User: The target is a DUF7793 domain-containing protein from Saprospira: MDELQKLGETQNSVFFLSVDGIIYIKTVNSMPLTKEVMQENFELVQKISLDLGRPLKVFAESSKMQRLNRCAREYMRSEEAKSYDQYVVGSALLTPNQLSKMLGNFIIGLRKQARPIKVFTNEVAALDWLKAL
The starting nanobody is: QVQLQESGGGLVQPGGSLRLSCAASGLTSNFGEMSWYRQAPGKERELVATTFGLLGSAQYADSVKGRFTISRDNAKNTVSLQMNSLKPEDTAVYYCNLERYFRYDSINYWGQGTQVTVSS

Co-folded model of the target and the binder:
């Protein structure tokens, strides 16, 4: 499995492109997931999508599941945050264990998602699901 | 076998210009991230400029913004650094770096370095 091309970085993440056209977002530290960090990541998703000329299939990996504070959760429901959905075909979230997967699925279910998003504990399953979109 | 060859260093007066070049051989792709680093005597090696080949974007150290320009020729796997308005504090050995990324690791390749000396 193959070489990745680094596309850019934010305060908490590094973004790569695979030969299969999937965008890998790898969290590289444990800093809090604030509204500002989320905005930075969404803005980089937008930039990459526009530069590549297509919406993105996103594979997001976090080895440490971070809680969202109330301000960040409110931002996730905002029209600004939702406007970034247009740059994504779908997202697979890789989590370290079944408890994190259950929590992720509960949070995803709190609002209707405009694009497919699914939580996995198995990397191969996540990538296969993304490739099928 | 991947090898990096730098060229273009030398002695120049303050306010002058130099163009560094780095040719990468032994590559089968242009996916690697190519960068310039420098190390002045008694200091740690620092990133000067990097480019993300696919998107063509570049990042620079604050100390060189507006004076240095990185460019990459993917067909030749060559990265260049145009250095304008040089200052004595730019004096250092400049190193070409290629970093190749994989799912769980990366591999760094370094050139031997080229000396840049800015002296009045």
């Amino acid at each position: 499995m193959d070489e990745l091309q680094k596309l850019g970085e934010t305060q908490n993440s590094v973004f790569f492109l695979s030969v299969d056209g999937i965008i890998y977002i790898k969290t590289v530290n444990s800093m809090p997931l604030t509204k500002e960090v989320m905005q930075e990541n969404f803005e980089l998703v937008q930039k990459i999508s526009l530069d590549l000329g297509r919406p993105l299939k996103v594979f997001a990996e976090s080895s440490k599941m971070q809680r969202l504070n109330r301000c960040a959760r409110e931002y996730m429901r905002s029209e600004e945050a939702k406007s970034y959905d247009q740059y994504v075909v779908g997202s697979a979230l890789l989590t370290p264990n079944q408890l994190s997967k259950m929590l992720g699925n509960f949070i995803i279910g709190l609002r209707k998602q405009a694009r497919p998003i699914k939580v996995f504990t198995n990397e191969v399953a996540a990538l296969d699901w993304l490739k099928a979109l | 076998q991947v090898q990096l060859q730098e060229s273009g260093g030398g002695l120049v007066q303050p306010g002058g210009s130099l163009r560094l070049s780095c040719a990468a051989s032994g590559l089968t792709s242009n996916f690697g991230e190519m960068s310039w680093y420098r190390q002045a005597p008694g200091k740690e090696r620092e990133l000067v400029a990097t480019t993300f080949g696919l998107l063509g974007s570049a990042q620079y150290a604050d100390s060189v913004k507006g004076r240095f320009t990185i460019s990459r020729d993917n067909a030749k796997n060559t990265v260049s650094l145009q250095m304008n308005s040089l200052k004595p504090e730019d004096t250092a050995v400049y190193y070409c770096n290629l970093e190749r990324y994989f799912r769980y690791d990366s591999i760094n390749y370094w050139g031997q370095g080229t000396q840049v000396t800015v002296s009045s």
Where do they meet?

Model: Mainly along the target's N-terminal stretch, D2 to L7, which all three CDRs touch. CDR2 also reaches helical target residues D51 and L52, while binder R103 in CDR3 forms salt bridges with target E61 and E123. Numbering is sequential along each chain, not an antibody scheme. All structures and binding effects here are computed predictions, not experimental findings.

User: What does S29W+F102Y do to the nanobody?

Model: S29 hydrogen-bonds to target E3, and F102 rests against target D2 and E3. The mutant ranks lower than the start. Y102 adds target M1, but W29 only grazes E3, and binder F31 loses target E3 and V19. Loosening CDR1 probably outweighs the gain.

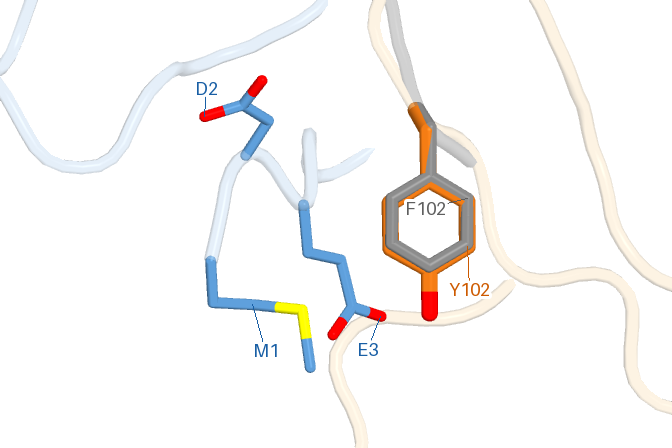
F102Y beside target M1, D2 and E3, with the old side chain gray, the new one orange and target residues blue. In every panel, a dashed line is a polar contact in that particular model; only those that persist from model to model count as bonds in the text.

User: And F31R+E33D+F102Y?

Model: F31 lies against target E3, L4, Q5 and V19, E33 grazes target K6, and F102 meets target D2 and E3. This is expected to hurt. R31 keeps only E3 and Q5, and Y102 trades D2 for target M1. Lost nonpolar contact may contribute.

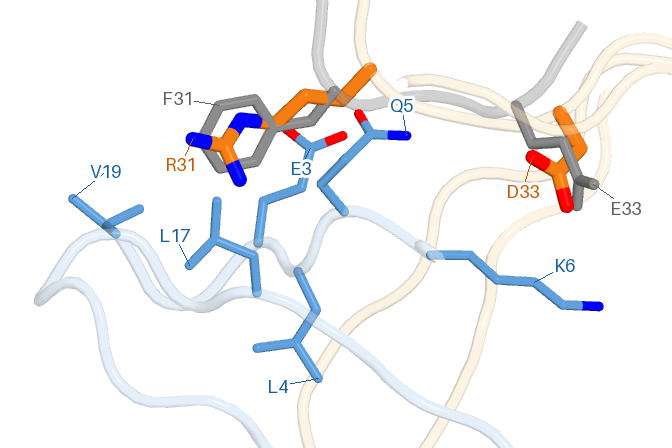
F31R+E33D near target E3, Q5, K6 and V19.

User: What about F31L+E33I+Y101L+Y104K?

Model: Besides those CDR1 positions, this changes Y101, which pairs backbones with target L4 and touches its neighbors K6 and F16, and Y104, which hydrogen-bonds to target E123. The calculation strongly disfavors it. No reliable pose emerges, so contacts cannot explain the drop.

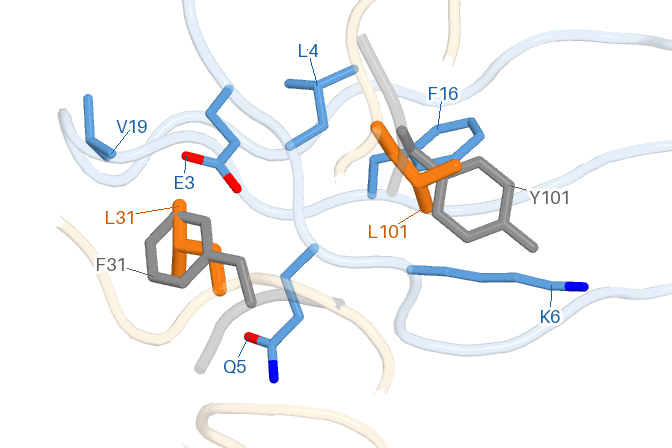
F31L+Y101L with target L4, K6, F16 and V19.

User: How does S29H+F31S+L55Q+Y101K fare?

Model: S29, F31 and Y101 line the target's N-terminal stretch, and L55 touches target L7 and D51. The ranking is about level, so the start stays. H29 disengages, but S31 hydrogen-bonds to target E3 and Q55 to D51. K101 keeps the target L4 backbone bond and F16 contact. New hydrogen bonds from binder G53 and Q59 to target K6 and E9 may offset lost packing.

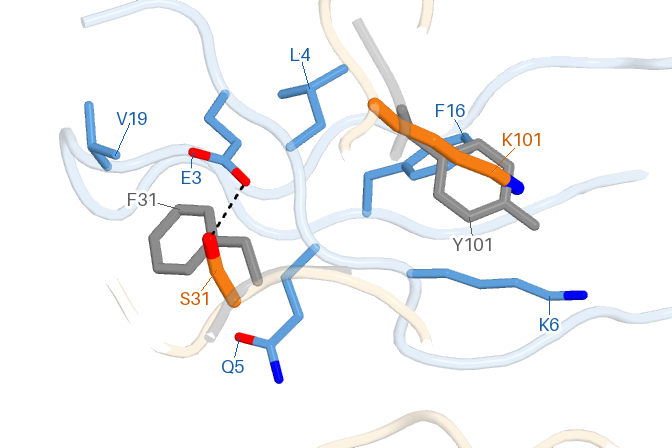
Y101K+F31S with target E3, L4 and F16.

User: What happens with S29N+L55V+R100W+Y104H?

Model: S29 and R100 hold target E3, the latter through a salt bridge. L55 meets target L7 and D51, and Y104 target E123. This ranks far lower, with no dependable placement. Disturbing several partners of the target's acidic residues is one possible cause.

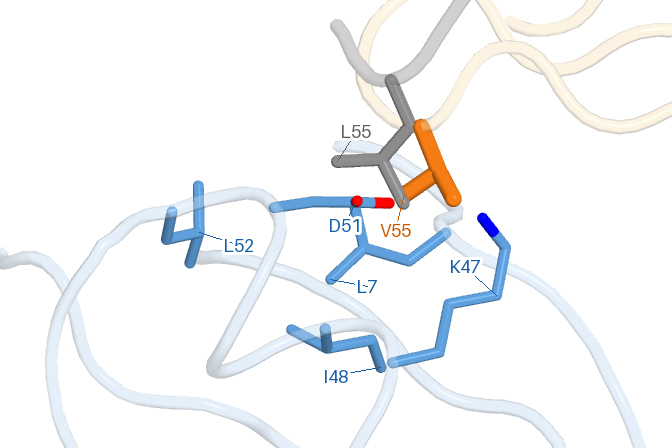
L55V near target L7, I48 and D51.

User: And L54I+Y101F+F102N?

Model: Binder L54 leans on target L52, while Y101 and F102 cover target D2 to L4, K6 and F16. These edits are expected to hurt badly. The pose is uncertain, so blaming the least conservative edit, F102N, is only a guess.

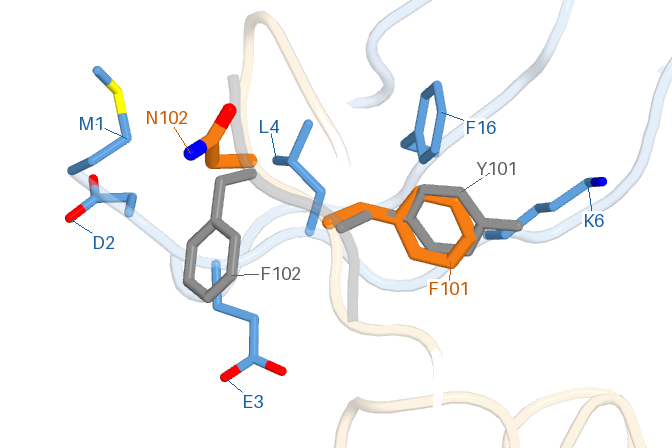
Y101F+F102N beside target D2, E3, L4 and F16.

User: What about F31R+G32F+R100K?

Model: All three old residues meet target E3, G32 only faintly. The mutant ranks far lower. Yet K100 keeps the salt bridge, and R31 touches target V19 and hydrogen-bonds to the target's L17 backbone. The contacts explain little; perhaps phenylalanine is too bulky at 32, or lysine replaces arginine poorly.

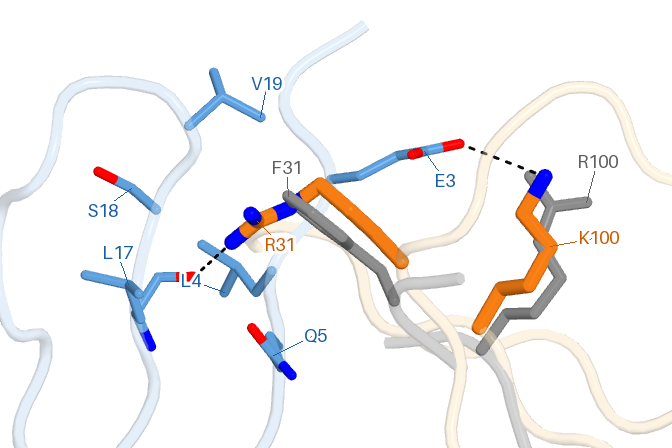
F31R+R100K with target E3, L17 and V19.

User: How does F52L+L55V compare?

Model: In CDR2, F52 rests on target K6, and L55 on target L7 and D51. The calculation is roughly indifferent, and the start remains the running best. V55 keeps both partners, while binder L52 only brushes target K6 to G8, suggesting that the ring is dispensable.

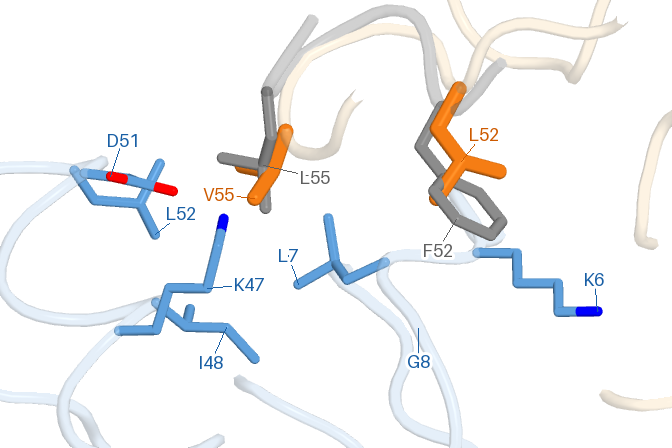
L55V+F52L near target K6, L7, G8 and D51.

User: And F31R+G53R+G56D?

Model: F31 covers target E3 to Q5 and V19, G53 skims Q5, and G56 has no stable partner. This ranks higher and becomes the running best. R31 hydrogen-bonds to target Q5 and the backbones of target E3 and L17, and binder L54 gains target L7. R53 and D56 make little or no contact. Arginine's hydrogen-bond donors plausibly suit the exposed backbone, but F31R also appears in lower-ranked mutants, so it cannot take sole credit.

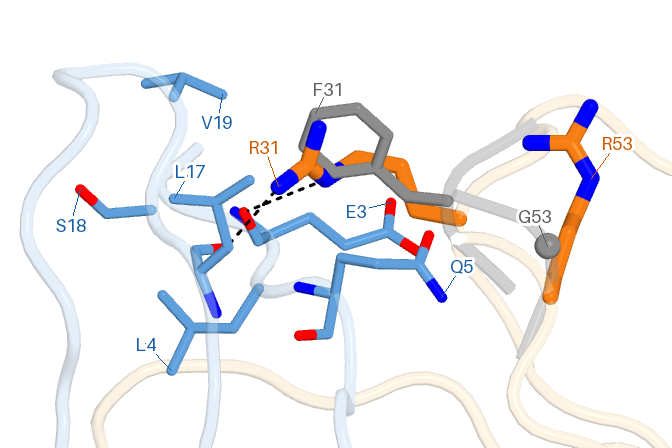
F31R+G53R with target E3, Q5 and L17.

User: From there, what does R31L+F52L do?

Model: R31 makes those hydrogen bonds, and F52 now lies along target K6, L7 and G8. The pair is expected to help and is carried forward. L31 touches target E3 and Q5 without the bonds, binder L52 keeps K6 and L7, and binder E33 gains a salt bridge to K6. Smaller side chains may let those charges approach.

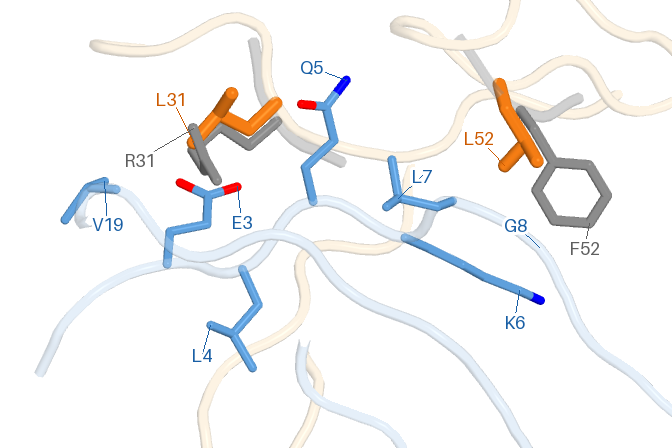
R31L+F52L beside target E3, Q5, K6 and L7.

User: What about F102Q+Y104S?

Model: F102 now sits against target M1 and E3, and Y104 hydrogen-bonds to target E123. The mutant is strongly disfavored and has no trustworthy pose. Glutamine may pack less well than the ring, and serine may be too short to reach E123.

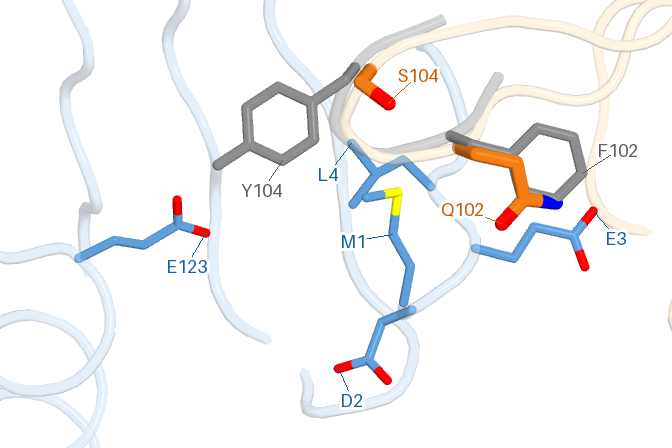
F102Q+Y104S with target M1, E3 and E123.

User: And R100Y+F102D?

Model: R100 pairs its charge with target E3, which F102 touches along with target M1. This ranks far lower. Y100 still meets E3 and D102 meets M1, but the pose shifts, and the salt bridges to target E3 and K6 vanish despite new leucine contacts elsewhere. Removing a positive charge and adding a negative one probably suits this acidic stretch poorly.

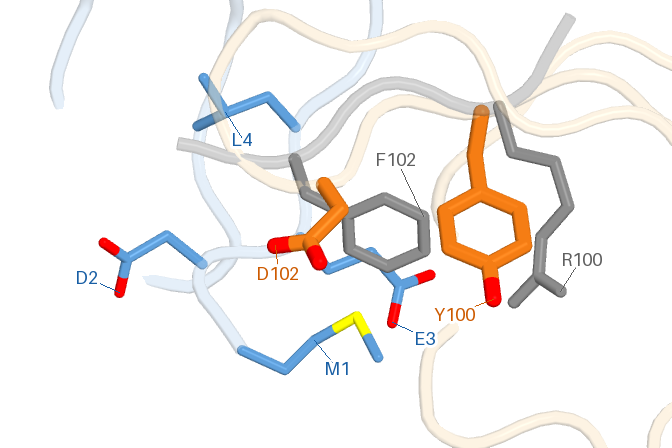
F102D+R100Y beside target M1, D2 and E3.

User: How does L31H+Y101G fare?

Model: L31 touches target E3 and Q5, and Y101 target L4, K6 and F16. The edits are expected to hurt greatly, and the binder cannot be placed reliably. Glycine removes side-chain packing and might loosen the backbone pairing with L4, though its effect is not isolated.

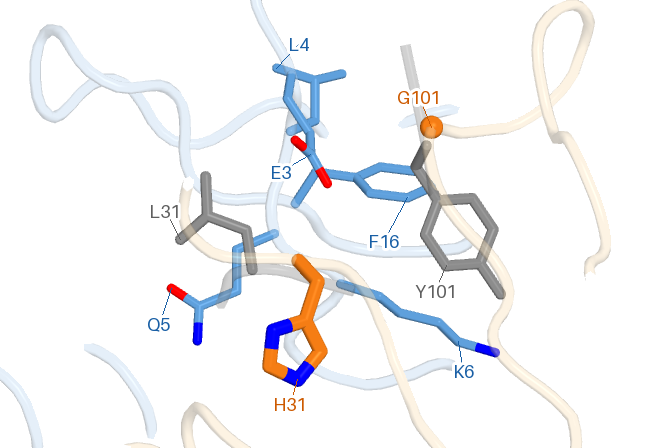
Y101G+L31H, laid onto the earlier design's pose, near target E3, L4, K6 and F16.

User: What happens with R53T+D105Y?

Model: R53 skims target Q5, and D105 has no lasting contact. The ranking hardly moves, so neither edit is kept. T53 still skims Q5, Y105 brushes target M1, and binder Y101 loses its packing against target L4. Both edited positions seem peripheral in this pose.

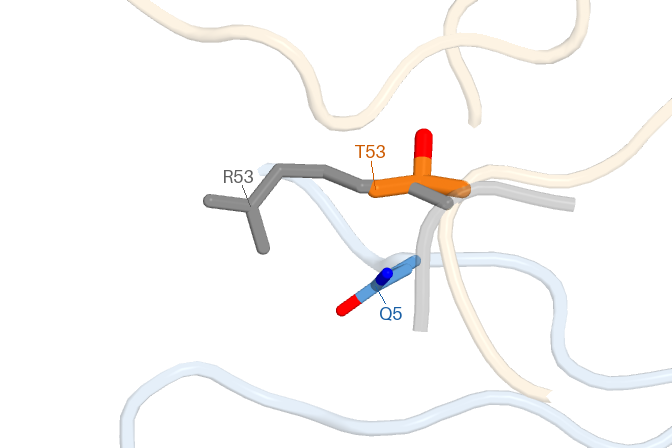
R53T beside target Q5.

User: And Y101L+D105E?

Model: Y101 lies against target L4, K6 and F16, while D105 has no steady partner. The calculation strongly disfavors this mutant and yields no convincing pose. Since 105 accepts tyrosine, Y101L is the likelier cause. Branched leucine may fit where it meets F16 less well than tyrosine or flexible lysine.

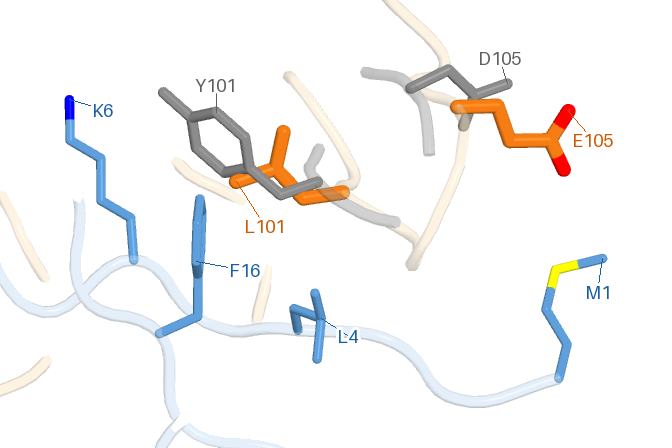
Y101L+D105E with target M1, L4, K6 and F16.

User: What about L31R+G32A+L52I+A58R?

Model: L31 touches target E3 and Q5, G32 grazes E3, binder L52 meets target K6 and L7, and A58 has no stable contact. This ranks higher and becomes the running best. R31 hydrogen-bonds to the backbones of target E3, L17 and S18, A32's backbone bonds to E3, and I52 keeps K6 and L7. R58 forms a salt bridge with target E9 and bonds to its backbone. Binder R53 now pairs with target D51, while binder L54 pairs backbones with L7 and reaches target L44. Binder E33 loses its bridge to K6, but the wider polar network probably more than compensates. No single edit can be credited.

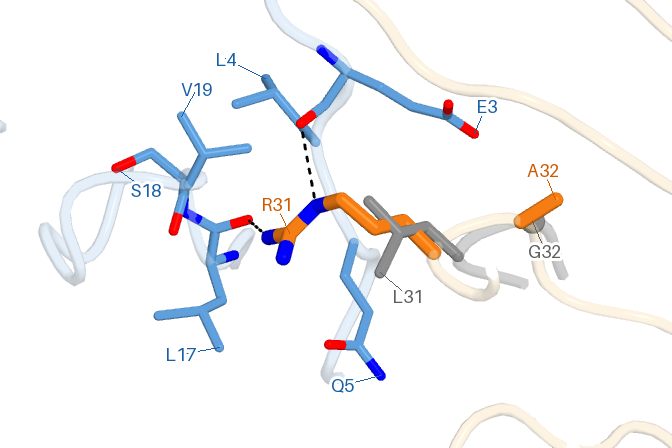
L31R+G32A with target E3, Q5, L17, S18 and V19.

User: Which design is best overall?

Model: That one, which carries F31R+G32A+F52I+G53R+G56D+A58R and ranks far higher than the start, with a confidently predicted interface. Its sequence is: QVQLQESGGGLVQPGGSLRLSCAASGLTSNRAEMSWYRQAPGKERELVATTIRLLDSRQYADSVKGRFTISRDNAKNTVSLQMNSLKPEDTAVYYCNLERYFRYDSINYWGQGTQVTVSS

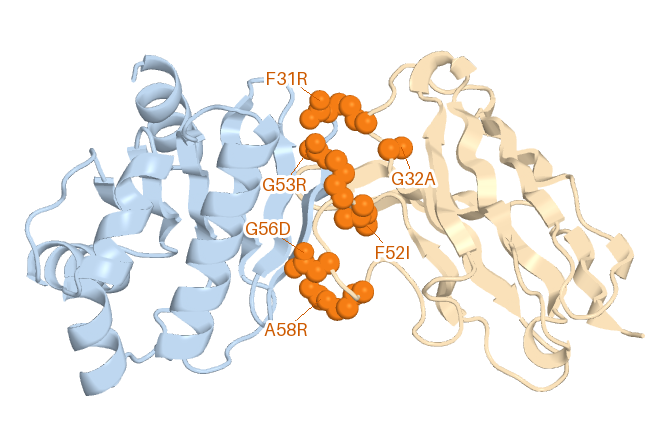
The whole final complex, target pale blue and binder pale orange, with side chains that differ from the start as orange spheres.

User: What does this target want from a binder?

Model: The predictions favor surrounding target E3 with hydrogen bonds from binder S29, R31 and A32, a positive charge at 100 and phenylalanine at 102. Arginine at 31 can also reach the target's L17 and S18 backbone, though leucine serves in another combination. Binder Y101 pairs backbones with target L4 and lies against target F16, while binder R103 and Y104 engage the acidic patch of target E61 and E123.

In CDR2, they favor an aliphatic residue at 52 against target K6 and L7, with binder L54 against the helix at target L44, K47 and I48. Complementary charges surround these: binder R53, D56 and R58 pair with target D51, K47 and E9, respectively.

They disfavor mutants that replace R100, F102 or Y104, put a bulky ring at 32, or place leucine, glycine or phenylalanine at 101, where lysine is tolerated in one combination. Every mutant combines edits, so these preferences for individual positions remain inferences.